Substitutions in a minibinder against a bacterial NIPSNAP domain containing protein

Target sequence: MFYEMRTYTVKIGKLANYIKLFEDVGLPIISKYSKLIGYWQTESGELNQVIHIWEYDSLDVRVKKRQQLYQDKRWLTDFIPLALPMLEKQESRILVPSSFSPIK

Starting binder sequence: SEEEEEFEKLKKELQGKSEKERGKIIIEKMKELGADISDEEEVFEKIKPFVNVMAQPDFEFGLQKAIVNLIIEIIRKKQ

Computed backbone of the complex, before any changes:
Amino acid sequence: MFYEMRTYTVKIGKLANYIKLFEDVGLPIISKYSKLIGYWQTESGELNQVIHIWEYDSLDVRVKKRQQLYQDKRWLTDFIPLALPMLEKQESRILVPSSFSPIK
Amino acid sequence: SEEEEEFEKLKKELQGKSEKERGKIIIEKMKELGADISDEEEVFEKIKPFVNVMAQPDFEFGLQKAIVNLIIEIIRKKQ
């Protein structure tokens, strides 16, 4: 399995609103295409961040699933216009698990 | 690619602009792409949710392309 860790820096004062919007609107949509492993907010260090990890069968599957997500009109009309203006920064890392990892 | 460069150019043009200025820029771009726009104020109100999103610095090309296509579709359906 391949994993994508996404780290978003959220504008000061918007973190709770962003997480609520994701829970209510974003998650039901993106779950049609991608499997969520975990969703966290930072408690120390760099504050006002969410970190979330997604599982894919392969990198090719990830490309196809994200293309399908980007063609989902609910994603484009109901989530993105409200969500992206709350963000300051987006980072992504592709993770390849070690053989001993509990998630692999 | 040339398409990725065109979208990056548009994104940069929208930065530092008001919502209204962004709407005008996007409408002019849609006209250049062949959109027939009879009522710019009405079209602006329909695309308004997207004009600030189009200016975001971390906006992925695939998502930007999808939003541009949706804007064209909105213009065609409204008219």

All structures and binding changes described here are predictions of a computational model, not experimental observations.

Step 1. E60R, in a binder loop, leaves predicted binding about the same. E60 forms salt bridges with target R6 and R66, and both hydrogen-bonds to and rests against target Y70. R60 gives these up and brings a like charge near R6, while binder V53 gains contact with target L84. The contacts do not explain why the charge reversal is tolerated. The starting design remains the baseline.

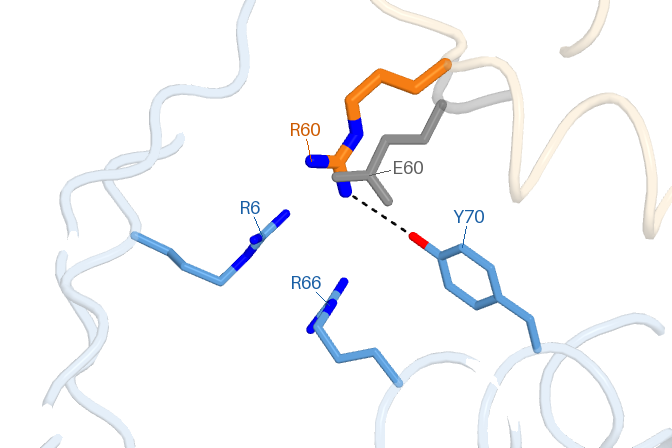
E60R near target R6, R66 and Y70, with the old side chain gray, the new one orange and target residues blue. In every panel, a dashed line is a polar contact in that particular model; some don't hold up in repeat predictions, and the text doesn't count them.

Step 2. With E73A, in binder helix 4, the modelled interaction gets weaker. The glutamate pairs with target K73, a salt bridge that alanine cannot make. The variant has no reliable placement on the target, so loss of this pair is only an inferred cause. E73 stays.

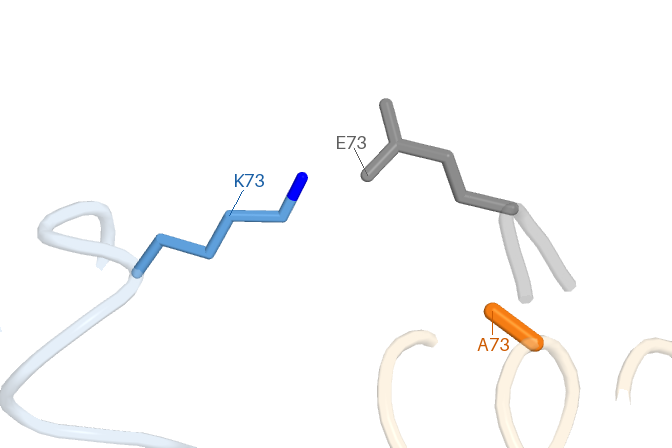
E73A beside target K73.

Step 3. D58T, G62W, I67N and L70Y together come out behind in the prediction. In the baseline, loop residue D58 hydrogen-bonds to the backbone of target Q90. Along helix 4, G62 grazes target Y70, I67 contacts target L76, and L70 lies against target K73 and L76. Added bulk or lost hydrophobic contact could be responsible, but the pose is uncertain and no substitution can be singled out.

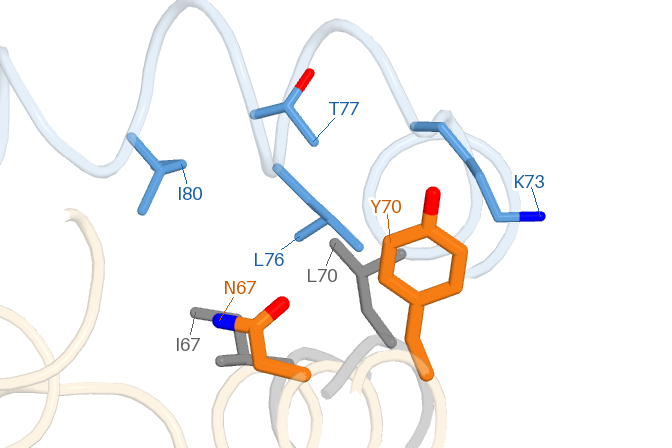
L70Y and I67N, overlaid on the earlier pose, with target K73, L76, T77 and I80.

Step 4. E60F ranks worse in the prediction and yields no dependable pose. Phenylalanine cannot reproduce the salt bridges to target R6 and R66 or the hydrogen bond to Y70. Since arginine is tolerated here, the lost negative charge is an incomplete explanation; this polar site may instead disfavor a rigid, nonpolar ring.

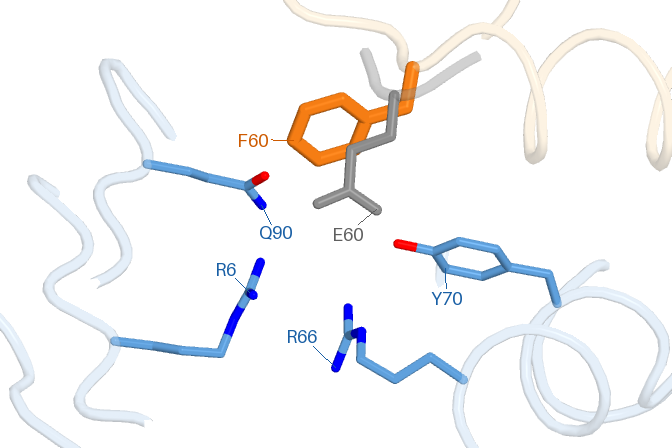
E60F with target R6, R66, Y70 and Q90.

Step 5. Q56F, in the binder loop, raises computed binding sharply. Glutamine only brushes target L84, P85 and L87, whereas phenylalanine settles against L84, L87, K89 and Q90. The ring probably buries nonpolar surface offered by the two leucines and the aliphatic parts of the lysine and glutamine. This variant becomes the baseline.

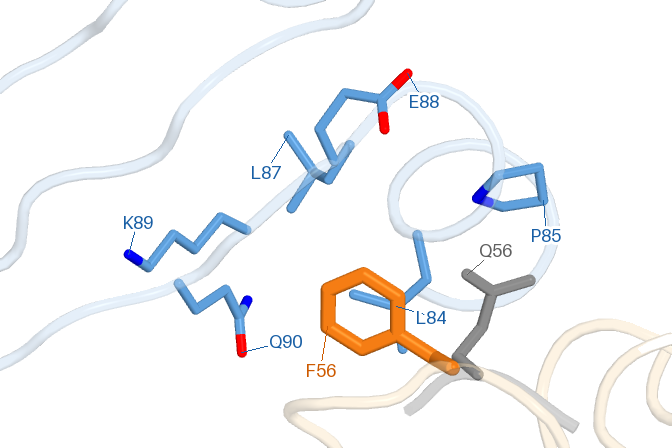
Q56F among target L84, P85, L87, E88, K89 and Q90.

Step 6. The pair F50Q and A66Y falls far behind in the prediction. F50, in binder helix 3, sits against target P81, and A66, in helix 4, against target Y70 and L76. Glutamine may cover the proline poorly, and tyrosine may crowd a space suited to a methyl group. With no clear pose, neither possibility is settled.

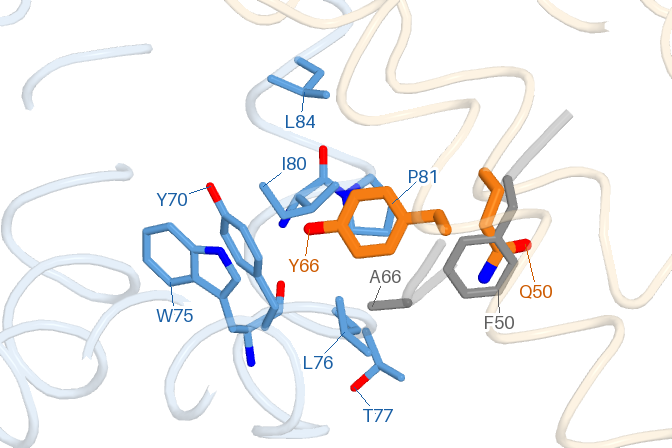
A66Y and F50Q, overlaid on the earlier pose, near target Y70, L76, I80 and P81.

Step 7. Computed binding goes down steeply with D58G. The aspartate now lies against target K89 and Q90 as well as hydrogen-bonding to the Q90 backbone; glycine keeps only a faint contact with Q90. The lost interactions, perhaps with added loop flexibility, plausibly account for the drop.

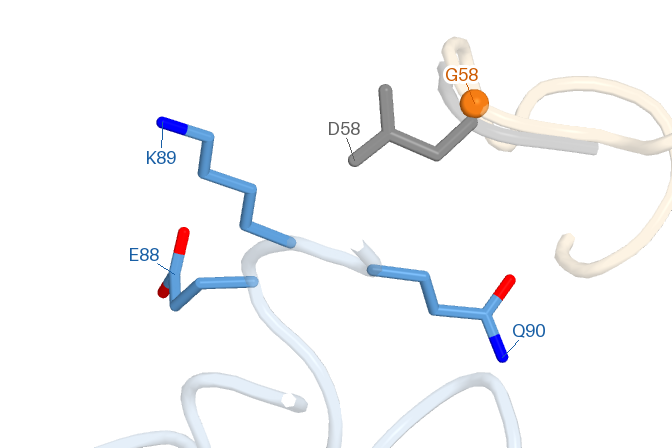
D58G beside target E88, K89 and Q90.

Step 8. F56A with D58E makes the modelled interaction much weaker. A56 holds none of the ring's contacts with target L84, L87, K89 and Q90. E58 still touches Q90 but loses K89 and the backbone hydrogen bond, suggesting that charge alone is insufficient. Binder V53 and L63 also part from target P81 and I80, respectively. The two substitutions' contributions cannot be separated.

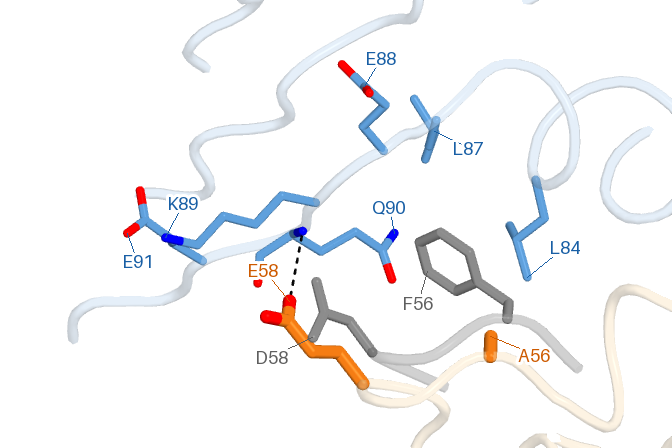
D58E and F56A near target L84, L87, K89 and Q90.

Step 9. F56T, D58E, E60D and L63I jointly rank far worse in the prediction. They shrink the side chain facing target L84 and L87, lengthen the acid at Q90, shorten the acid at R6 and R66, and move the branch point of a helix 4 leucine that contacts target Y70 and I80. The variant cannot be placed reliably, leaving the cause unresolved.

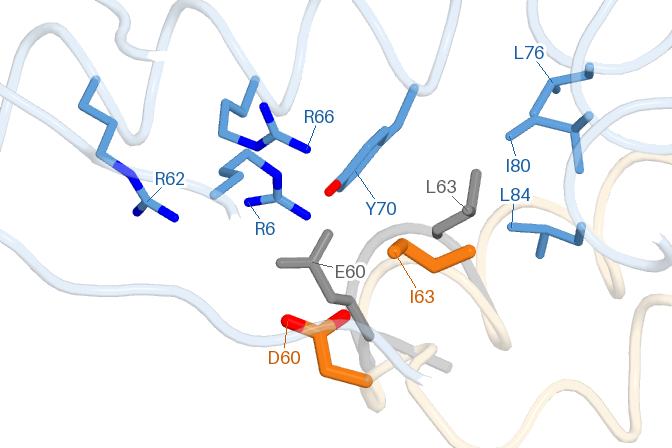
L63I and E60D, overlaid on the earlier pose, with target R6, R66, Y70 and I80.

Step 10. Combining F56Q and I67E greatly lowers computed binding, and no trustworthy pose emerges. The first undoes the favorable substitution of step 5 and probably explains part of the loss. The second puts a charge where isoleucine meets the nonpolar target L76, at an unknown additional cost.

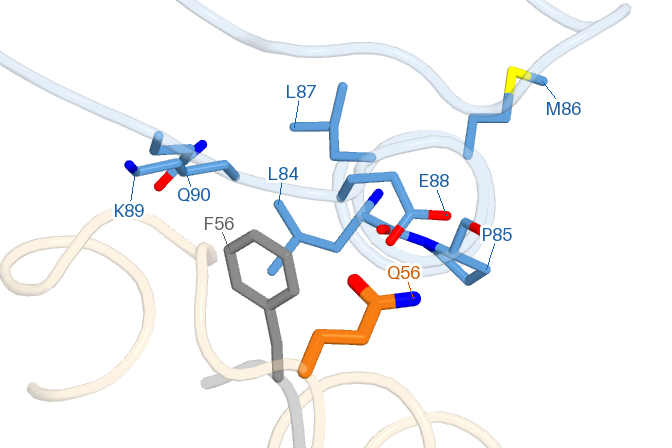
F56Q, overlaid on the earlier pose, near target L84, L87, K89 and Q90.

Step 11. D58N comes out well behind in the prediction. Asparagine retains the hydrogen bond to the target Q90 backbone but not the packing against K89 and Q90, and binder V53 loses contact with target P85. The hydrogen bond alone thus appears insufficient. Read with the glycine and glutamate variants, this suggests that both the length and the charge of aspartate matter.

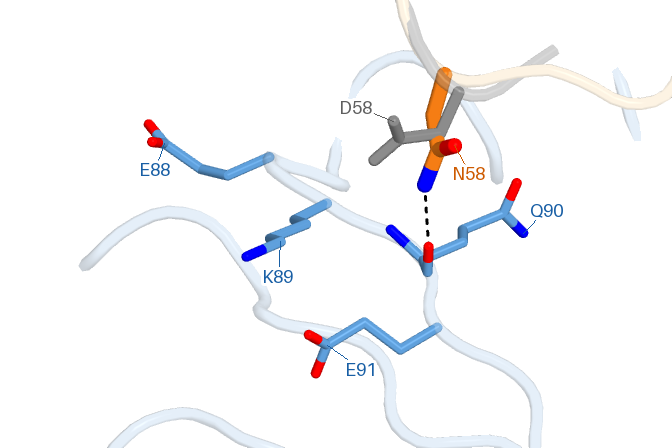
D58N with target E88, K89, Q90 and E91.

Step 12. Under E73Y, the modelled interaction gets far weaker and the binder's position becomes uncertain. Tyrosine, like alanine, lacks the charge to pair with target K73. That a small and a large replacement both lose ground points to the salt bridge as the useful feature.

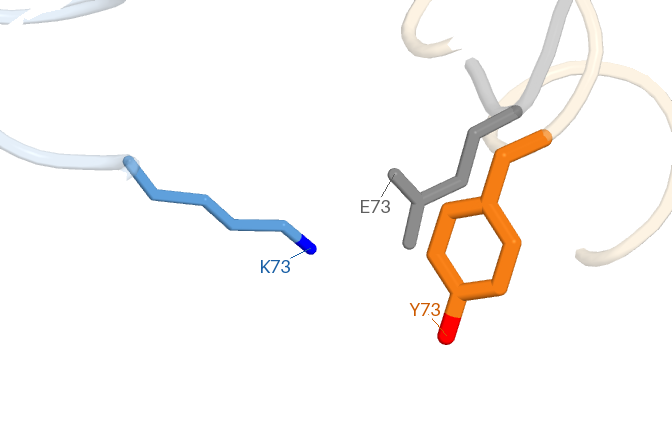
E73Y, overlaid on the earlier pose, beside target K73.

Step 13. F56D produces a large fall in computed binding. A short, charged side chain replaces the ring lying on target L84, L87, K89 and Q90. No firm pose is available, but aspartate would cover little of this surface and be costly to bury beside leucines.

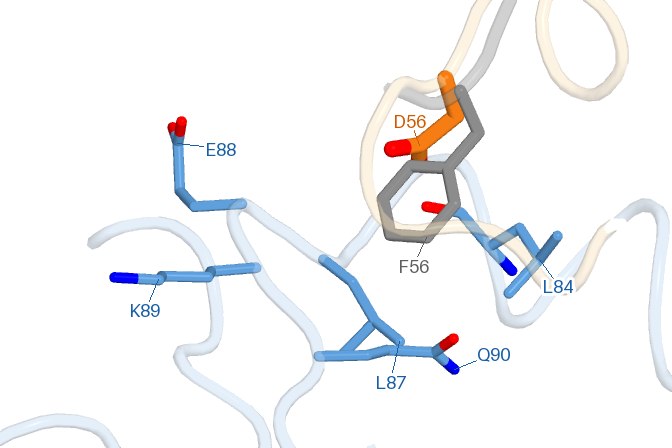
F56D, overlaid on the earlier pose, near target L84, L87, K89 and Q90.

Step 14. E60M plus A66W ranks much worse in the prediction, without a convincing pose. Methionine cannot form the glutamate's salt bridges to target R6 and R66, and tryptophan needs far more room than alanine against target Y70 and L76. As in step 6, crowding at binder position 66 is plausible but not tested alone.

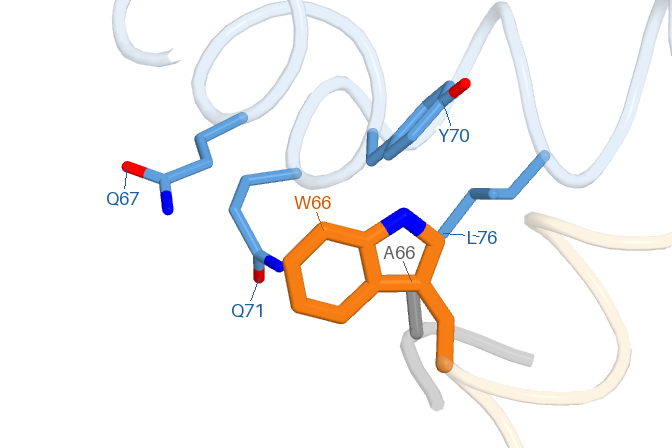
A66W, overlaid on the earlier pose, with target Q67, Y70, Q71 and L76.

Step 15. The set D58Y, E60Y, L63M and E73Y comes out far behind in the prediction. Tyrosines replace the acids facing target Q90, R6 and R66, and K73, while methionine replaces the leucine on target Y70 and I80. The pose is unreliable. E73Y is already unfavorable by itself, so little follows about the others.

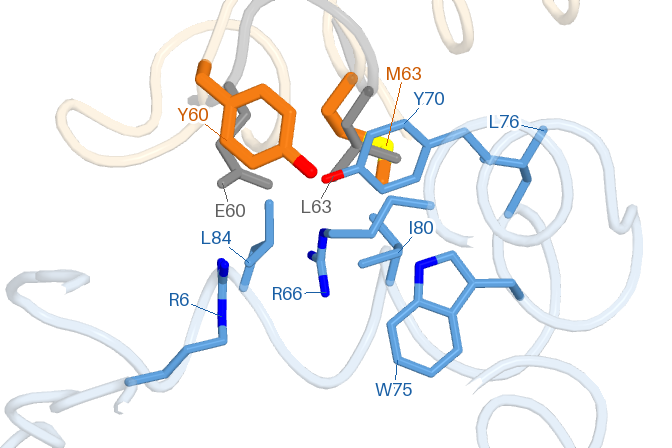
E60Y and L63M, overlaid on the earlier pose, near target R6, R66, Y70 and I80.

Step 16. With L63F and K77R, both in binder helix 4, computed binding drops markedly and the pose is ill defined. L63 fits against target Y70 and I80, whereas K77 makes no consistent target contact. The bulkier phenylalanine is the likelier cause, although the pair does not establish this.

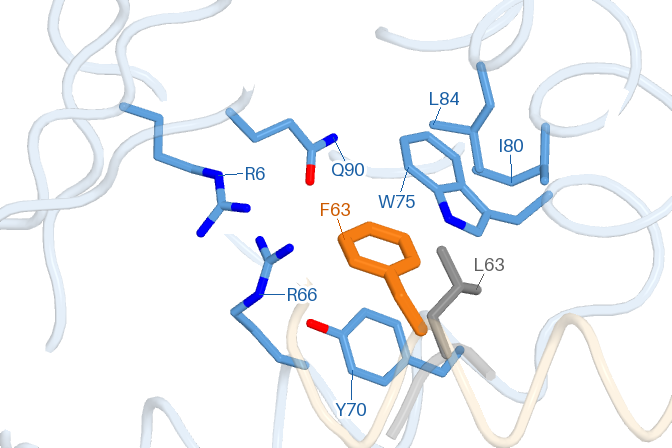
L63F among target R66, Y70, W75, I80 and L84.

Step 17. F56D and L63I leave the modelled interaction much weaker, with no secure placement. F56D alone has a similarly large effect, so the result does not show whether isoleucine can stand in for leucine against target Y70 and I80. The step 5 design remains the baseline.

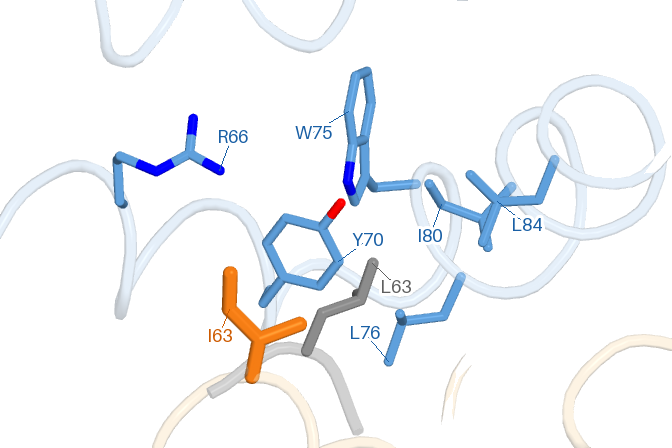
L63I near target Y70, W75, L76 and I80.

Step 18. V53A with F59M comes out far ahead in the prediction. In helix 3, V53 contacts target P81 and P85, whereas A53 contacts L84 and P85. In the loop, M59 keeps the phenylalanine's contact with target L84. Binder E60 also gains a salt bridge to target R62. A smaller side chain and a more flexible one may let the binder seat better, though neither can be credited alone. Both enter the baseline.

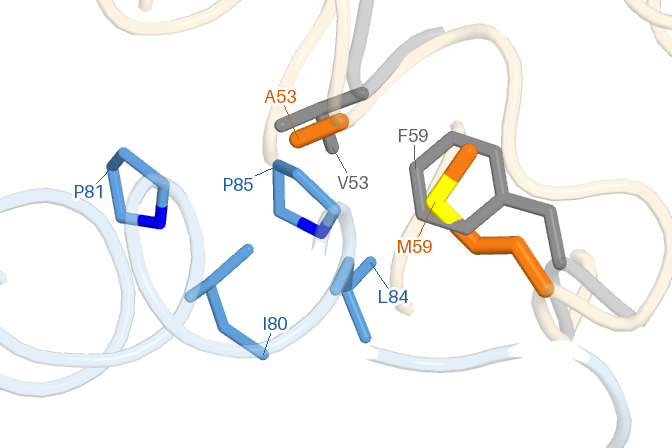
V53A and F59M with target I80, P81, L84 and P85.

Step 19. With E42K, F50W, N69E and K78A, computed binding goes up. F50 contacts target P81; W50 keeps this, extends to T77 and hydrogen-bonds to the target L76 backbone, presumably through its indole NH. Binder positions 42 and 78 have no lasting target contact before or after, and E69 gains only a glancing one with target Q71. Binder E60 loses its bridge to R62. Tryptophan is the likeliest contributor but is not isolated. All four substitutions are retained.

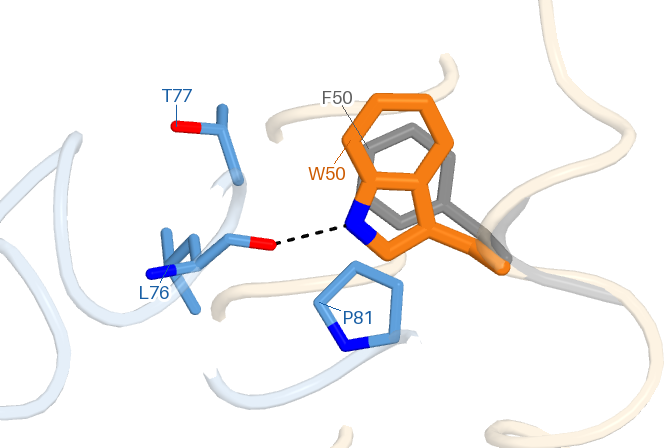
F50W beside target L76, T77 and P81.

The step 19 design is the best overall. It ranks far better than the start in the prediction, and its interface is modelled with confidence.

Final binder sequence: SEEEEEFEKLKKELQGKSEKERGKIIIEKMKELGADISDEEKVFEKIKPWVNAMAFPDMEFGLQKAIVELIIEIIRKAQ

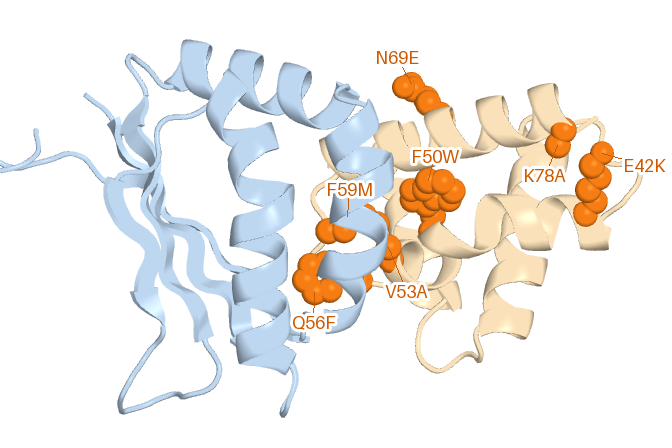
The final complex, with the target pale blue, the binder pale orange and side chains that differ from the start as orange spheres.

Against this target, the predictions favor close nonpolar packing accompanied by well-placed acids. The clearest preferences are for phenylalanine at binder position 56, covering target L84, L87, K89 and Q90; aspartate at 58, reaching the Q90 backbone; and glutamate at 73, pairing with target K73. Glutamate at 60 engages target R6, R66 and Y70, though arginine is tolerated there.

Evidence from combined substitutions supports binder W50 at target L76, T77 and P81, with the small A53 and flexible M59 near target L84. In helix 4, binder L63, A66, I67 and L70 cover target Y70, L76 and I80, and every variant altering them falls behind in the prediction, although none changes them alone. The predictions disfavor small or polar residues at binder position 56, replacement of D58 even by asparagine, loss of the acid at 73, phenylalanine at 60 and, less certainly, aromatic bulk at 63 or 66.